Engineer: The target is a putative pre-16S rRNA nuclease from Candidatus Kinetoplastibacterium: MHVMIEEVILSFDFGIKKIGVALGNTLTFESRPLEIIRSEKNSVRFDRIDFLLREWGVDHVIIGLPLNKDGSDQEMTSRCRRFANQIKGRFNVKVDFIDERYSSIEAQALLSKNDILEDAVAAAVILKDYLINIKNDLYSR

The starting binder is a nanobody: EVQLVESGGGLVQAGESLRLSCAASGSIADSLLVGWYRQPPGKQREGVAAITSFGIEEYAESVKGRFAISKANAKNTVYLQMNSLRPEDTAVYYCKVMGLKGAYWGQGTQVTVSS

Predicted starting complex, target first:
């Protein structure tokens, strides 16, 4: 008998001017919009990310990976990869990507036309899609 | 299904204040996000203020420092305090509650700010 270890997961919708942030876990499989980090300065961004990782006891970081429809990289794709590498190097936390092209119907139910917090909602959609995949894999056995 | 009813709109002079209320027919304690939107005459609906389930508030740049959003879970009510009103704040104001299964919108309340 195997015991699933609960993980606390922080997700990012990376952008040059704004980073959407959401929080979730593998106990409830719920994803919630948390905040938007509004700074282009790396020092401000990573200080805030450091606080969030510690405040919530984050075990795993998920980052949305923007790709063209054919799977090729966009300009933003390389920036997202650098952002992920900076998180790995600074905080020694597990980091994975979610392909933004193919969100599930259940994850898309979180979609909102909320211009004020749209990046945080986008991060919540990214995380919900990841959590749905984990939940399905866990219970398929 | 949650129904939302806005109130508190009206005609005011520039520089005055209004407090909008949004009464929900059911619990909003477990909402993911609550917020206020507005539709100015002849323009698209735009976001004004929102608050996450963690209590983090975000505001449109044009209203920062003048407007304050709050949520009273015990009363199932969302508020928007609007101070130092300007003619460009004239719009129909809508509240929105985002739950796990989607978003609910109110019918709107008119705010008109004369110079």
């Amino acid at each position: 008998m195997h015991v699933m270890i609960e993980e606390v997961i922080l997700s990012f919708d990376f952008g040059i001017k704004k980073i959407g942030v959401a929080l979730g876990n593998t106990l409830t499989f719920e994803s919630r919009p948390l905040e938007i980090i509004r700074s282009e300065k790396n020092s401000v961004r990573f200080d805030r990310i450091d606080f969030l990782l510690r405040e919530w006891g984050v075990d795993h970081v998920i980052i949305g990976l923007p790709l063209n429809k054919d799977g090729s990289d966009q300009e933003m794709t390389s920036r997202c990869r650098r952002f992920a590498n900076q998180i790995k190097g600074r905080f020694n936390v597990k980091v994975d990507f979610i392909d933004e092209r193919y969100s599930s119907i259940e994850a898309q139910a979180l979609l909102s036309k909320n211009d004020i917090l749209e990046d945080a909602v986008a991060a919540a959609v990214i995380l919900k899609d990841y959590l749905i995949n984990i939940k399905n894999d866990l219970y398929s056995r | 299904e949650v129904q939302l009813v806005e109130s508190g709109g009206g005609l005011v002079q520039a520089g005055e204040s209004l407090r909008l209320s949004c009464a929900a027919s059911g619990s909003i304690a477990d909402s993911l996000l609550v917020g206020w939107y507005r539709q100015p005459p002849g323009k698209q609906r735009e976001g004004v203020a929102a608050i996450t389930s963690f209590g983090i508030e975000e505001y449109a740049e044009s209203v920062k420092g003048r407007f304050a959003i709050s949520k009273a879970n015990a009363k199932n009510t969302v508020y928007l305090q609007m101070n130092s009103l300007r003619p460009e704040d004239t719009a129909v104001y809508y509240c929105k509650v985002m739950g796990l299964k989607g978003a609910y919108w109110g019918q709107g309340t008119q705010v008109t700010v004369s110079s």

How does it sit?

Analyst: All structures and binding outcomes here are computed predictions, not laboratory measurements. Numbering is sequential along each chain, not an antibody scheme.

CDR2 dominates. Binder Phe54 lies against target Leu23, Arg32, Pro33, Leu34 and Trp56, and binder Thr52 hydrogen-bonds to the backbone of that Leu34, in a strand. Binder Leu33, Ala50, Thr52 and Glu58 gather around Leu117, in a target loop.

Engineer: Binder Glu58 forms a salt bridge with target Arg38, and Met98, in CDR3, touches target Val121. Does p.Glu58Asp + p.Met98Arg cost us any binding?

Analyst: Yes, a large loss is predicted. No reliable pose emerges, so contacts cannot tell us which mutation is responsible.

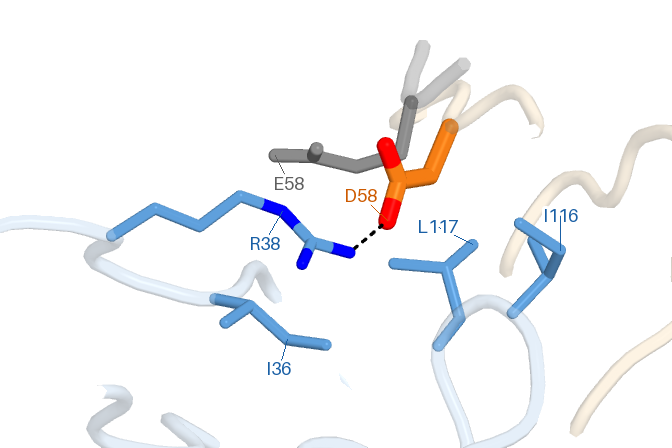
The p.Glu58Asp site, with the old side chain gray, the new one orange, and target Ile36, Arg38, Ile116 and Leu117 blue. Only one of the repeated predictions is pictured each time, with dashes for its possible hydrogen bonds; the description keeps to bonds found in a majority of the models.

Engineer: Is the effect of p.Phe54Leu + p.Glu58Asp positive, negative or null? It changes the ring against target Trp56 and the partner of target Arg38.

Analyst: Strongly negative in the prediction, with no dependable pose. Leucine may be too small to replace the ring, although both variants so far share Asp58.

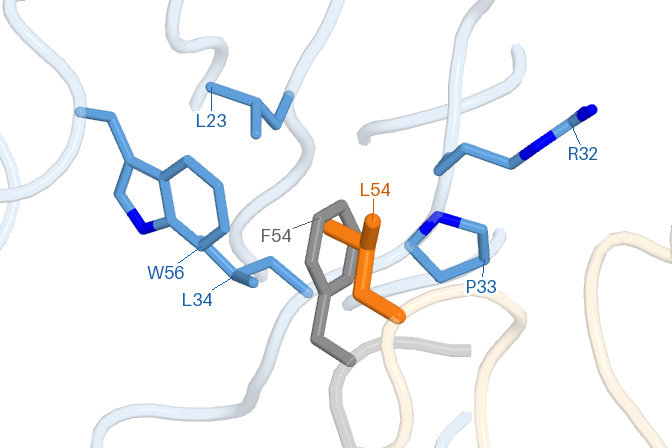
The p.Phe54Leu site with target Leu23, Arg32, Pro33, Leu34 and Trp56.

Engineer: Binder Glu58 meets target Arg38 and Leu117, while Tyr59 grazes target Ile116. Does p.Glu58Asp + p.Tyr59Lys improve or worsen binding?

Analyst: It improves predicted binding and becomes the current lead. Asp58 keeps the salt bridge and packing and adds target Ile116, which Lys59 only grazes. The shorter acid may fit the loop more snugly, but neither mutation is isolated. Since Asp58 is tolerated here, suspicion for the earlier losses shifts to Arg98 and Leu54.

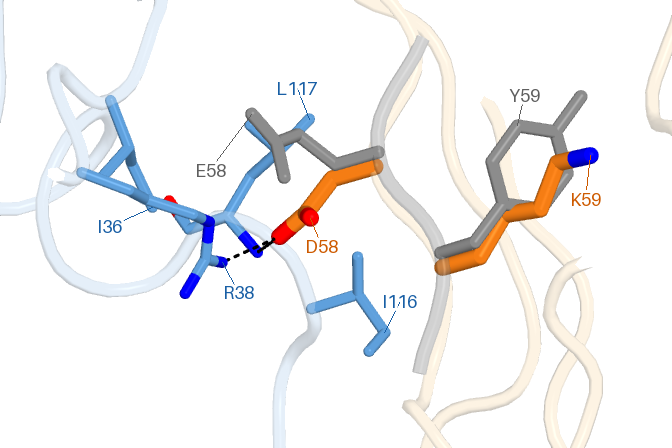
The p.Glu58Asp + p.Tyr59Lys sites with target Ile36, Arg38, Ile116 and Leu117.

Engineer: Binder Thr52 and Phe54 both hold the target strand around Leu34. Does p.Thr52Ile + p.Phe54Leu bind better or worse than the current lead?

Analyst: Far worse, as modelled. Ile52 keeps the packing but has no hydroxyl for the hydrogen bond, and Leu54 loses target Leu23, Pro33 and Trp56. CDR1 picks up target Glu118 and Val121 but releases target Arg32, and binder Tyr37 loses its hydrogen bond to target Asp115. Either mutation could loosen the hold on the strand.

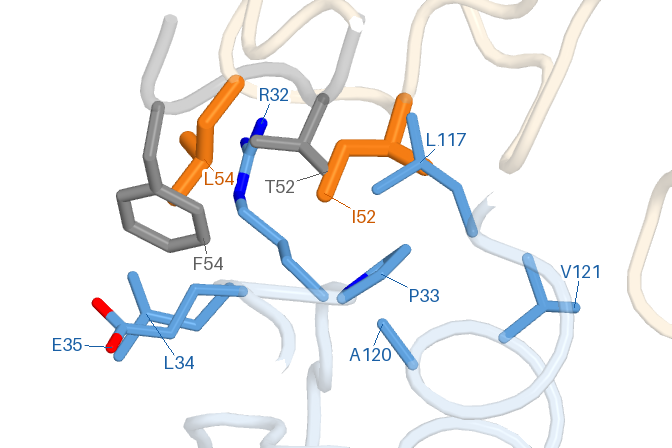
The p.Thr52Ile + p.Phe54Leu sites with target Arg32, Pro33, Leu34, Glu35 and Leu117.

Engineer: Is p.Ala50Leu + p.Phe54Trp bad news? Binder Ala50 rests on target Ile116 and Leu117, and Phe54 on the patch around target Leu34.

Analyst: Yes, predicted binding drops. The pose changes: Leu50 meets target Asp115, and Trp54 moves to target Ala107, Leu110, Val125, Lys128, Asp129 and Ile132. The original arrangement may lack room for one or both larger side chains.

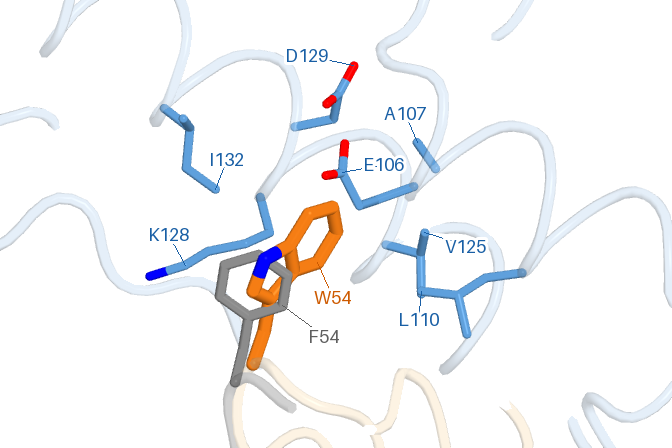
The p.Phe54Trp site, with the old binder laid onto the variant's pose, near target Ala107, Leu110, Val125, Lys128, Asp129 and Ile132.

Engineer: Binder Leu33, in CDR1, touches target Leu117. Does p.Leu33Ile cost us anything?

Analyst: No, it gains predicted binding and joins the current lead. Ile33 keeps target Leu117 and adds target Pro33. Branching nearer the backbone probably helps it fill the space between strand and loop.

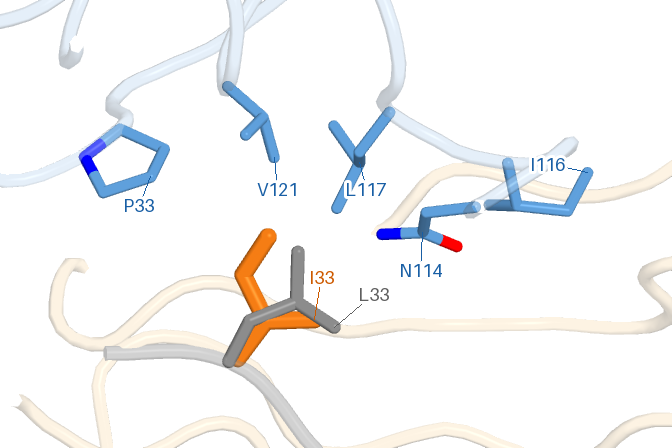
The p.Leu33Ile site with target Pro33, Asn114, Ile116, Leu117 and Val121.

Engineer: Binder Lys59 brushes target Ile116, and Met98 leans on target Val121. Is p.Lys59Tyr + p.Met98Arg positive, negative or null?

Analyst: Strongly negative, by prediction. Yet Arg98 keeps target Val121, forms a salt bridge with target Asp115, and hydrogen-bonds to the target's Ser112 and Leu110 backbone. Tyr59 remains peripheral, while binder Asp58 loses a hydrogen bond to the target's Leu117 backbone. Arginine's new bonds may not repay the cost of shedding water, but the contacts leave the cause unsettled.

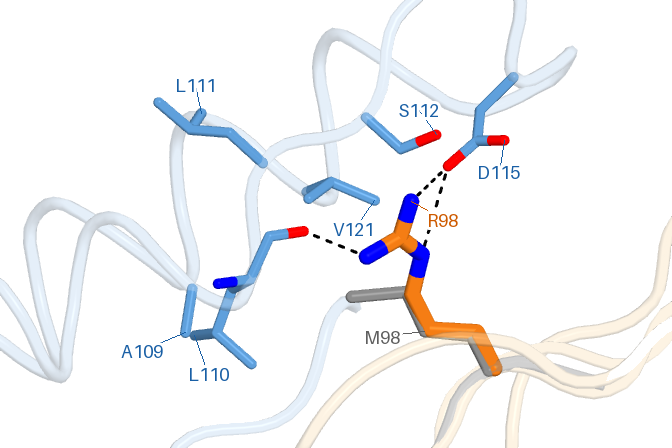
The p.Met98Arg site with target Leu110, Ser112, Asp115 and Val121.

Engineer: Does p.Phe54Gly + p.Asp58Tyr improve or worsen binding? It replaces the ring against target Trp56 and the acid facing target Arg38.

Analyst: It greatly worsens predicted binding, leaving no trustworthy pose. Glycine offers no side chain and tyrosine no negative charge, so both anchors are probably lost.

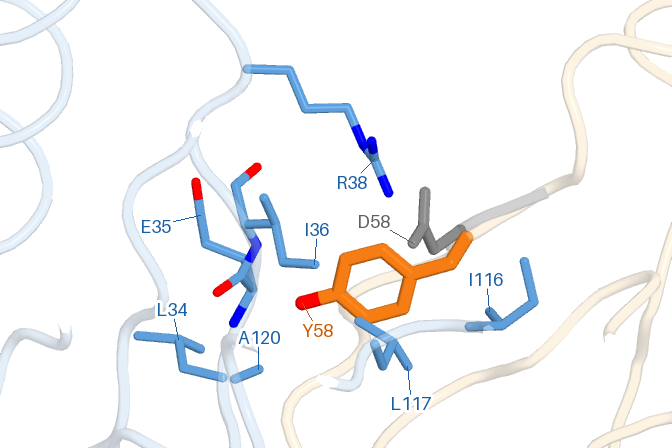
The p.Asp58Tyr site, laid onto the earlier pose, with target Ile36, Arg38, Ile116 and Leu117.

Engineer: Binder Leu32 lies against target Arg32 and Pro33, and Asp58 pairs with target Arg38. If I order p.Leu32Arg + p.Asp58Gly, should I expect better or worse binding?

Analyst: Expect much worse. The binder finds no convincing placement. Plausibly its new arginine repels target Arg32, while glycine gives up the salt bridge.

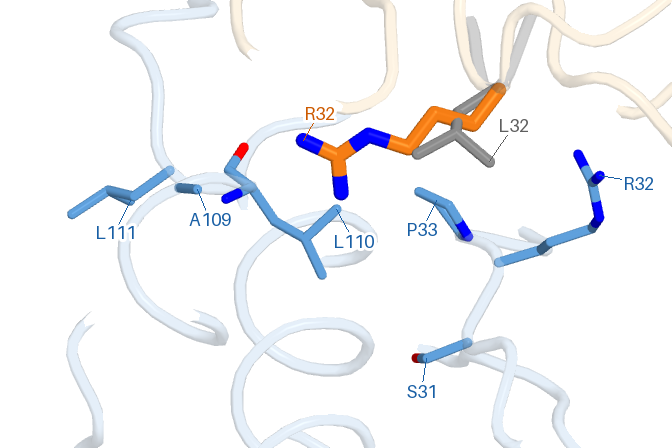
The p.Leu32Arg site, laid onto the earlier pose, with target Ser31, Arg32, Pro33 and Leu110.

Engineer: Binder Ile56 touches target Glu35, and Met98 target Val121. Is p.Ile56Thr + p.Met98Asp bad news?

Analyst: Yes, modelled binding weakens. Thr56 keeps target Glu35 and hydrogen-bonds to the target's Leu34 backbone. Asp98 trades its packing for a hydrogen bond to target Ser112, and Asp58 loses its bond to the target backbone. The polar gains may not make up for the lost nonpolar surface.

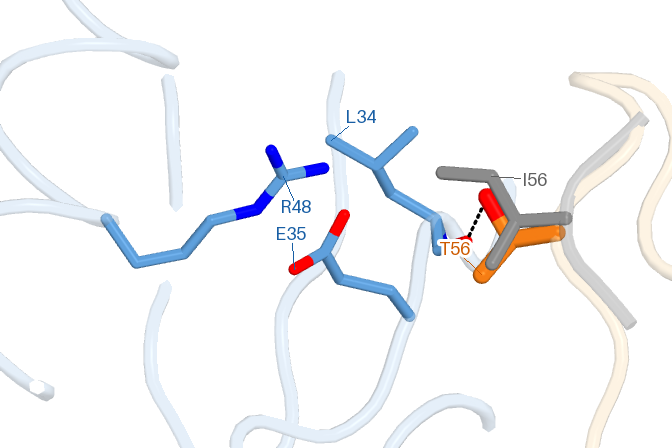
The p.Ile56Thr site with target Leu34, Glu35 and Arg48.

Engineer: Binder Ile33 spans target Pro33 and Leu117. Does p.Ile33Thr cost us anything?

Analyst: Yes, predicted binding falls. Thr33 reaches the same residues, so the contacts alone don't explain it. Threonine branches like isoleucine but is smaller and polar, suggesting that hydrophobic bulk matters alongside shape.

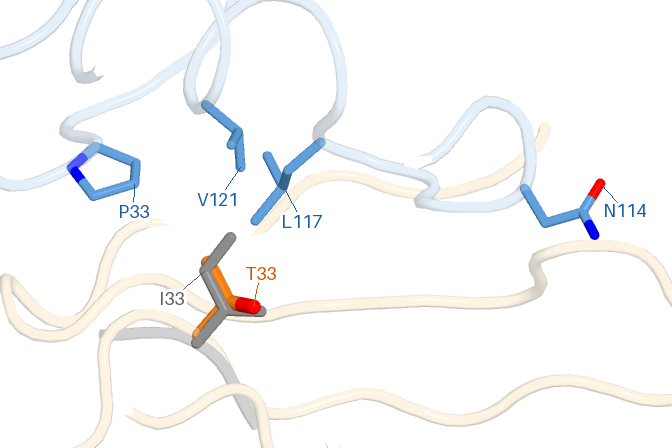
The p.Ile33Thr site with target Pro33, Asn114, Leu117 and Val121.

Engineer: Binder Ser31 skims target Arg32, and Ile33 sits on target Pro33 and Leu117. Is p.Ser31Leu + p.Ile33Leu positive, negative or null?

Analyst: The computed effect is strongly negative. Leu31 still only skims, Leu33 exchanges target Pro33 for Val121, and Asp58 loses its bond to the target backbone. Undoing the isoleucine gain probably contributes, though Leu31 may add to the loss.

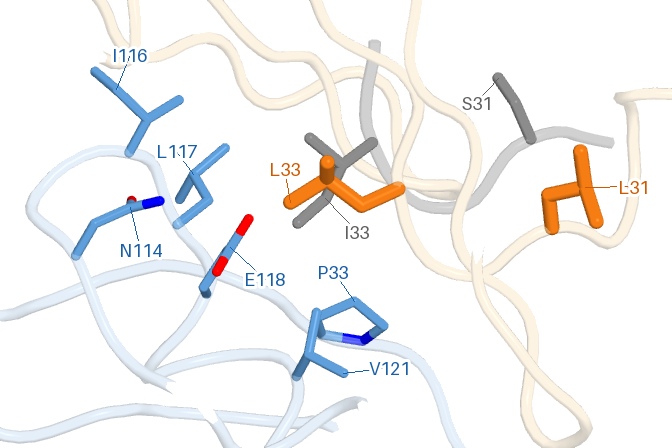
The p.Ser31Leu + p.Ile33Leu sites with target Pro33, Leu117, Glu118 and Val121.

Engineer: Binder Asp30 hardly reaches target Arg32, and Gly102, in CDR3, has no consistent partner. Does p.Asp30Tyr + p.Gly102Leu improve or worsen binding?

Analyst: It worsens predicted binding. Tyr30 makes no lasting contact, and Leu102 just brushes target Leu110. Binder Ile56 gains target Leu34, but Met98 leaves target Val121 and Asp58 loses its bond to the target backbone, so the effect may be indirect.

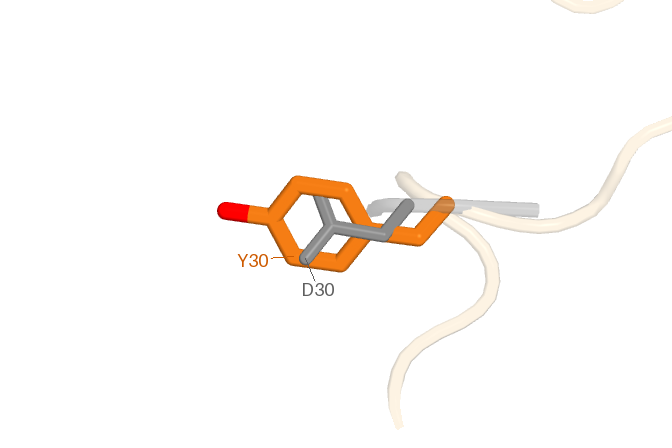
The p.Asp30Tyr site, with no target residue close enough to draw.

Engineer: With binder Ser31 beside target Arg32 and Asp58 paired with target Arg38, does p.Ser31Asp + p.Asp58Val bind better or worse than the current lead?

Analyst: Far worse in the prediction, without a reliable pose. Valine cannot form the salt bridge, a likely cause, although Asp31 could contribute.

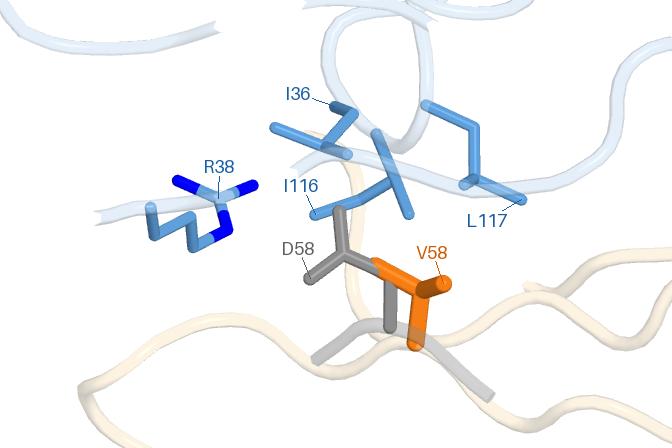
The p.Asp58Val site, laid onto the earlier pose, with target Ile36, Arg38, Ile116 and Leu117.

Engineer: Is p.Leu32Gly + p.Ser53Tyr bad news? Binder Leu32 covers target Arg32 and Pro33, and binder Ser53 lightly touches that arginine.

Analyst: Yes, very bad news for predicted binding, and the placement is uncertain. Glycine removes packing and may loosen CDR1, while tyrosine could crowd the target strand.

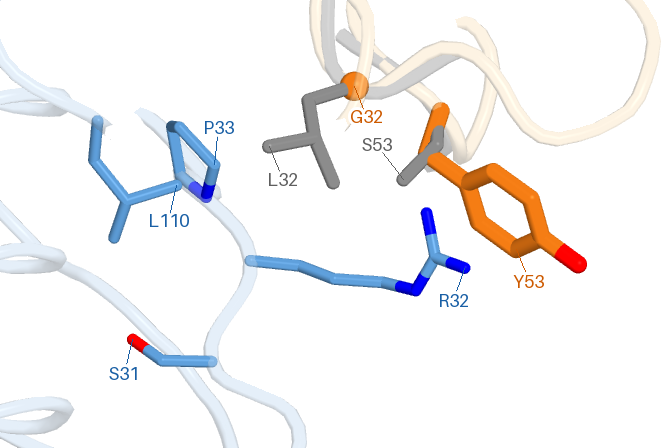
The p.Leu32Gly + p.Ser53Tyr sites, laid onto the earlier pose, with target Ser31, Arg32, Pro33 and Leu110.

Engineer: Binder Ile33 contacts target Pro33 and Leu117, and Lys59 grazes target Ile116. Does p.Ile33Gln + p.Lys59Val cost us binding?

Analyst: Yes, a large loss is computed, with no credible pose. As with threonine, a polar residue at binder position 33 probably suits those nonpolar partners poorly, though Val59 cannot be cleared.

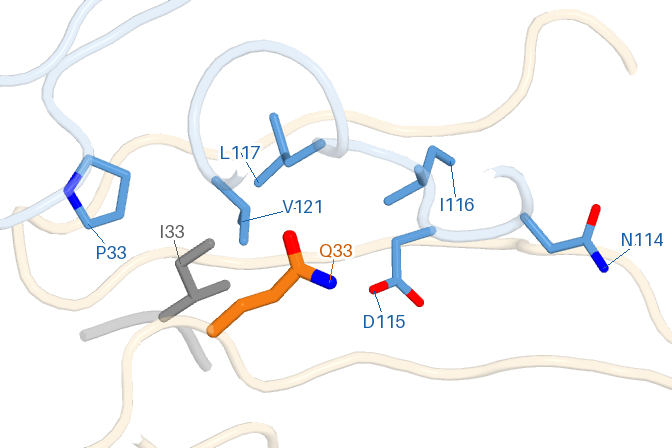
The p.Ile33Gln site with target Pro33, Ile116, Leu117 and Val121.

Engineer: Binder Glu57, in CDR2, has no regular target partner, and Lys59 brushes target Ile116. Is p.Glu57Pro + p.Lys59Tyr positive, negative or null?

Analyst: Positive, as predicted, and it becomes the current lead. Pro57 makes no lasting contact and Tyr59 only grazes target Arg38 and Ile116, so contacts don't explain the gain. Proline may stiffen CDR2, but its effect is not isolated. Asp58 loses its bond to the target backbone here too, so that bond appears dispensable.

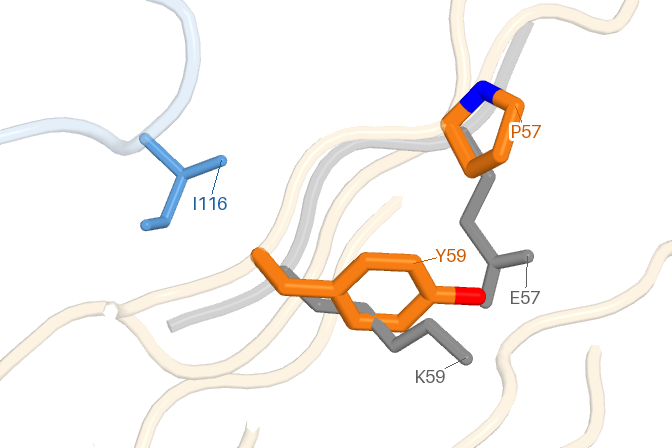
The p.Glu57Pro + p.Lys59Tyr sites with target Ile116.

Engineer: Which design is best overall?

Analyst: That one, with this sequence: EVQLVESGGGLVQAGESLRLSCAASGSIADSLIVGWYRQPPGKQREGVAAITSFGIPDYAESVKGRFAISKANAKNTVYLQMNSLRPEDTAVYYCKVMGLKGAYWGQGTQVTVSS

It carries p.Leu33Ile + p.Glu57Pro + p.Glu58Asp, with position 59 back to tyrosine. It is predicted to bind far better than the start, and its interface is modelled with confidence.

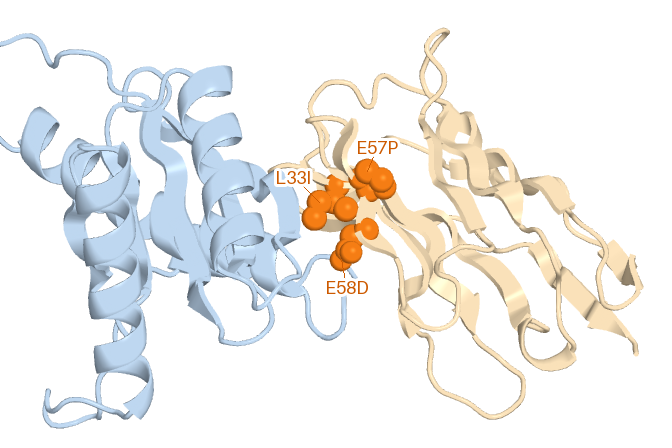
The whole final complex, target pale blue and binder pale orange, with side chains that differ from the start as orange spheres.

Engineer: What does this target want from a binder?

Analyst: The predictions favor holding both its Arg32 to Glu35 strand and its loop around Leu117. On the binder, that means an aromatic Phe54, a Thr52 hydroxyl for the strand's backbone, nonpolar Leu32 and Ile56, and a small Ala50. Position 58 favors an acid facing target Arg38, aspartate in the best design. Binder Tyr37 and Lys96 add polar bonds to target Asp115, with Lys96 also reaching target Ser112.

The cleanest evidence is at binder position 33, where isoleucine beats both leucine and threonine; the other preferences are inferred from contacts and paired mutations. The predictions argue against polar residues at 33, removing the acid at 58, replacing Phe54 or Leu32, and putting a charge at 98, even when it brings extra hydrogen bonds.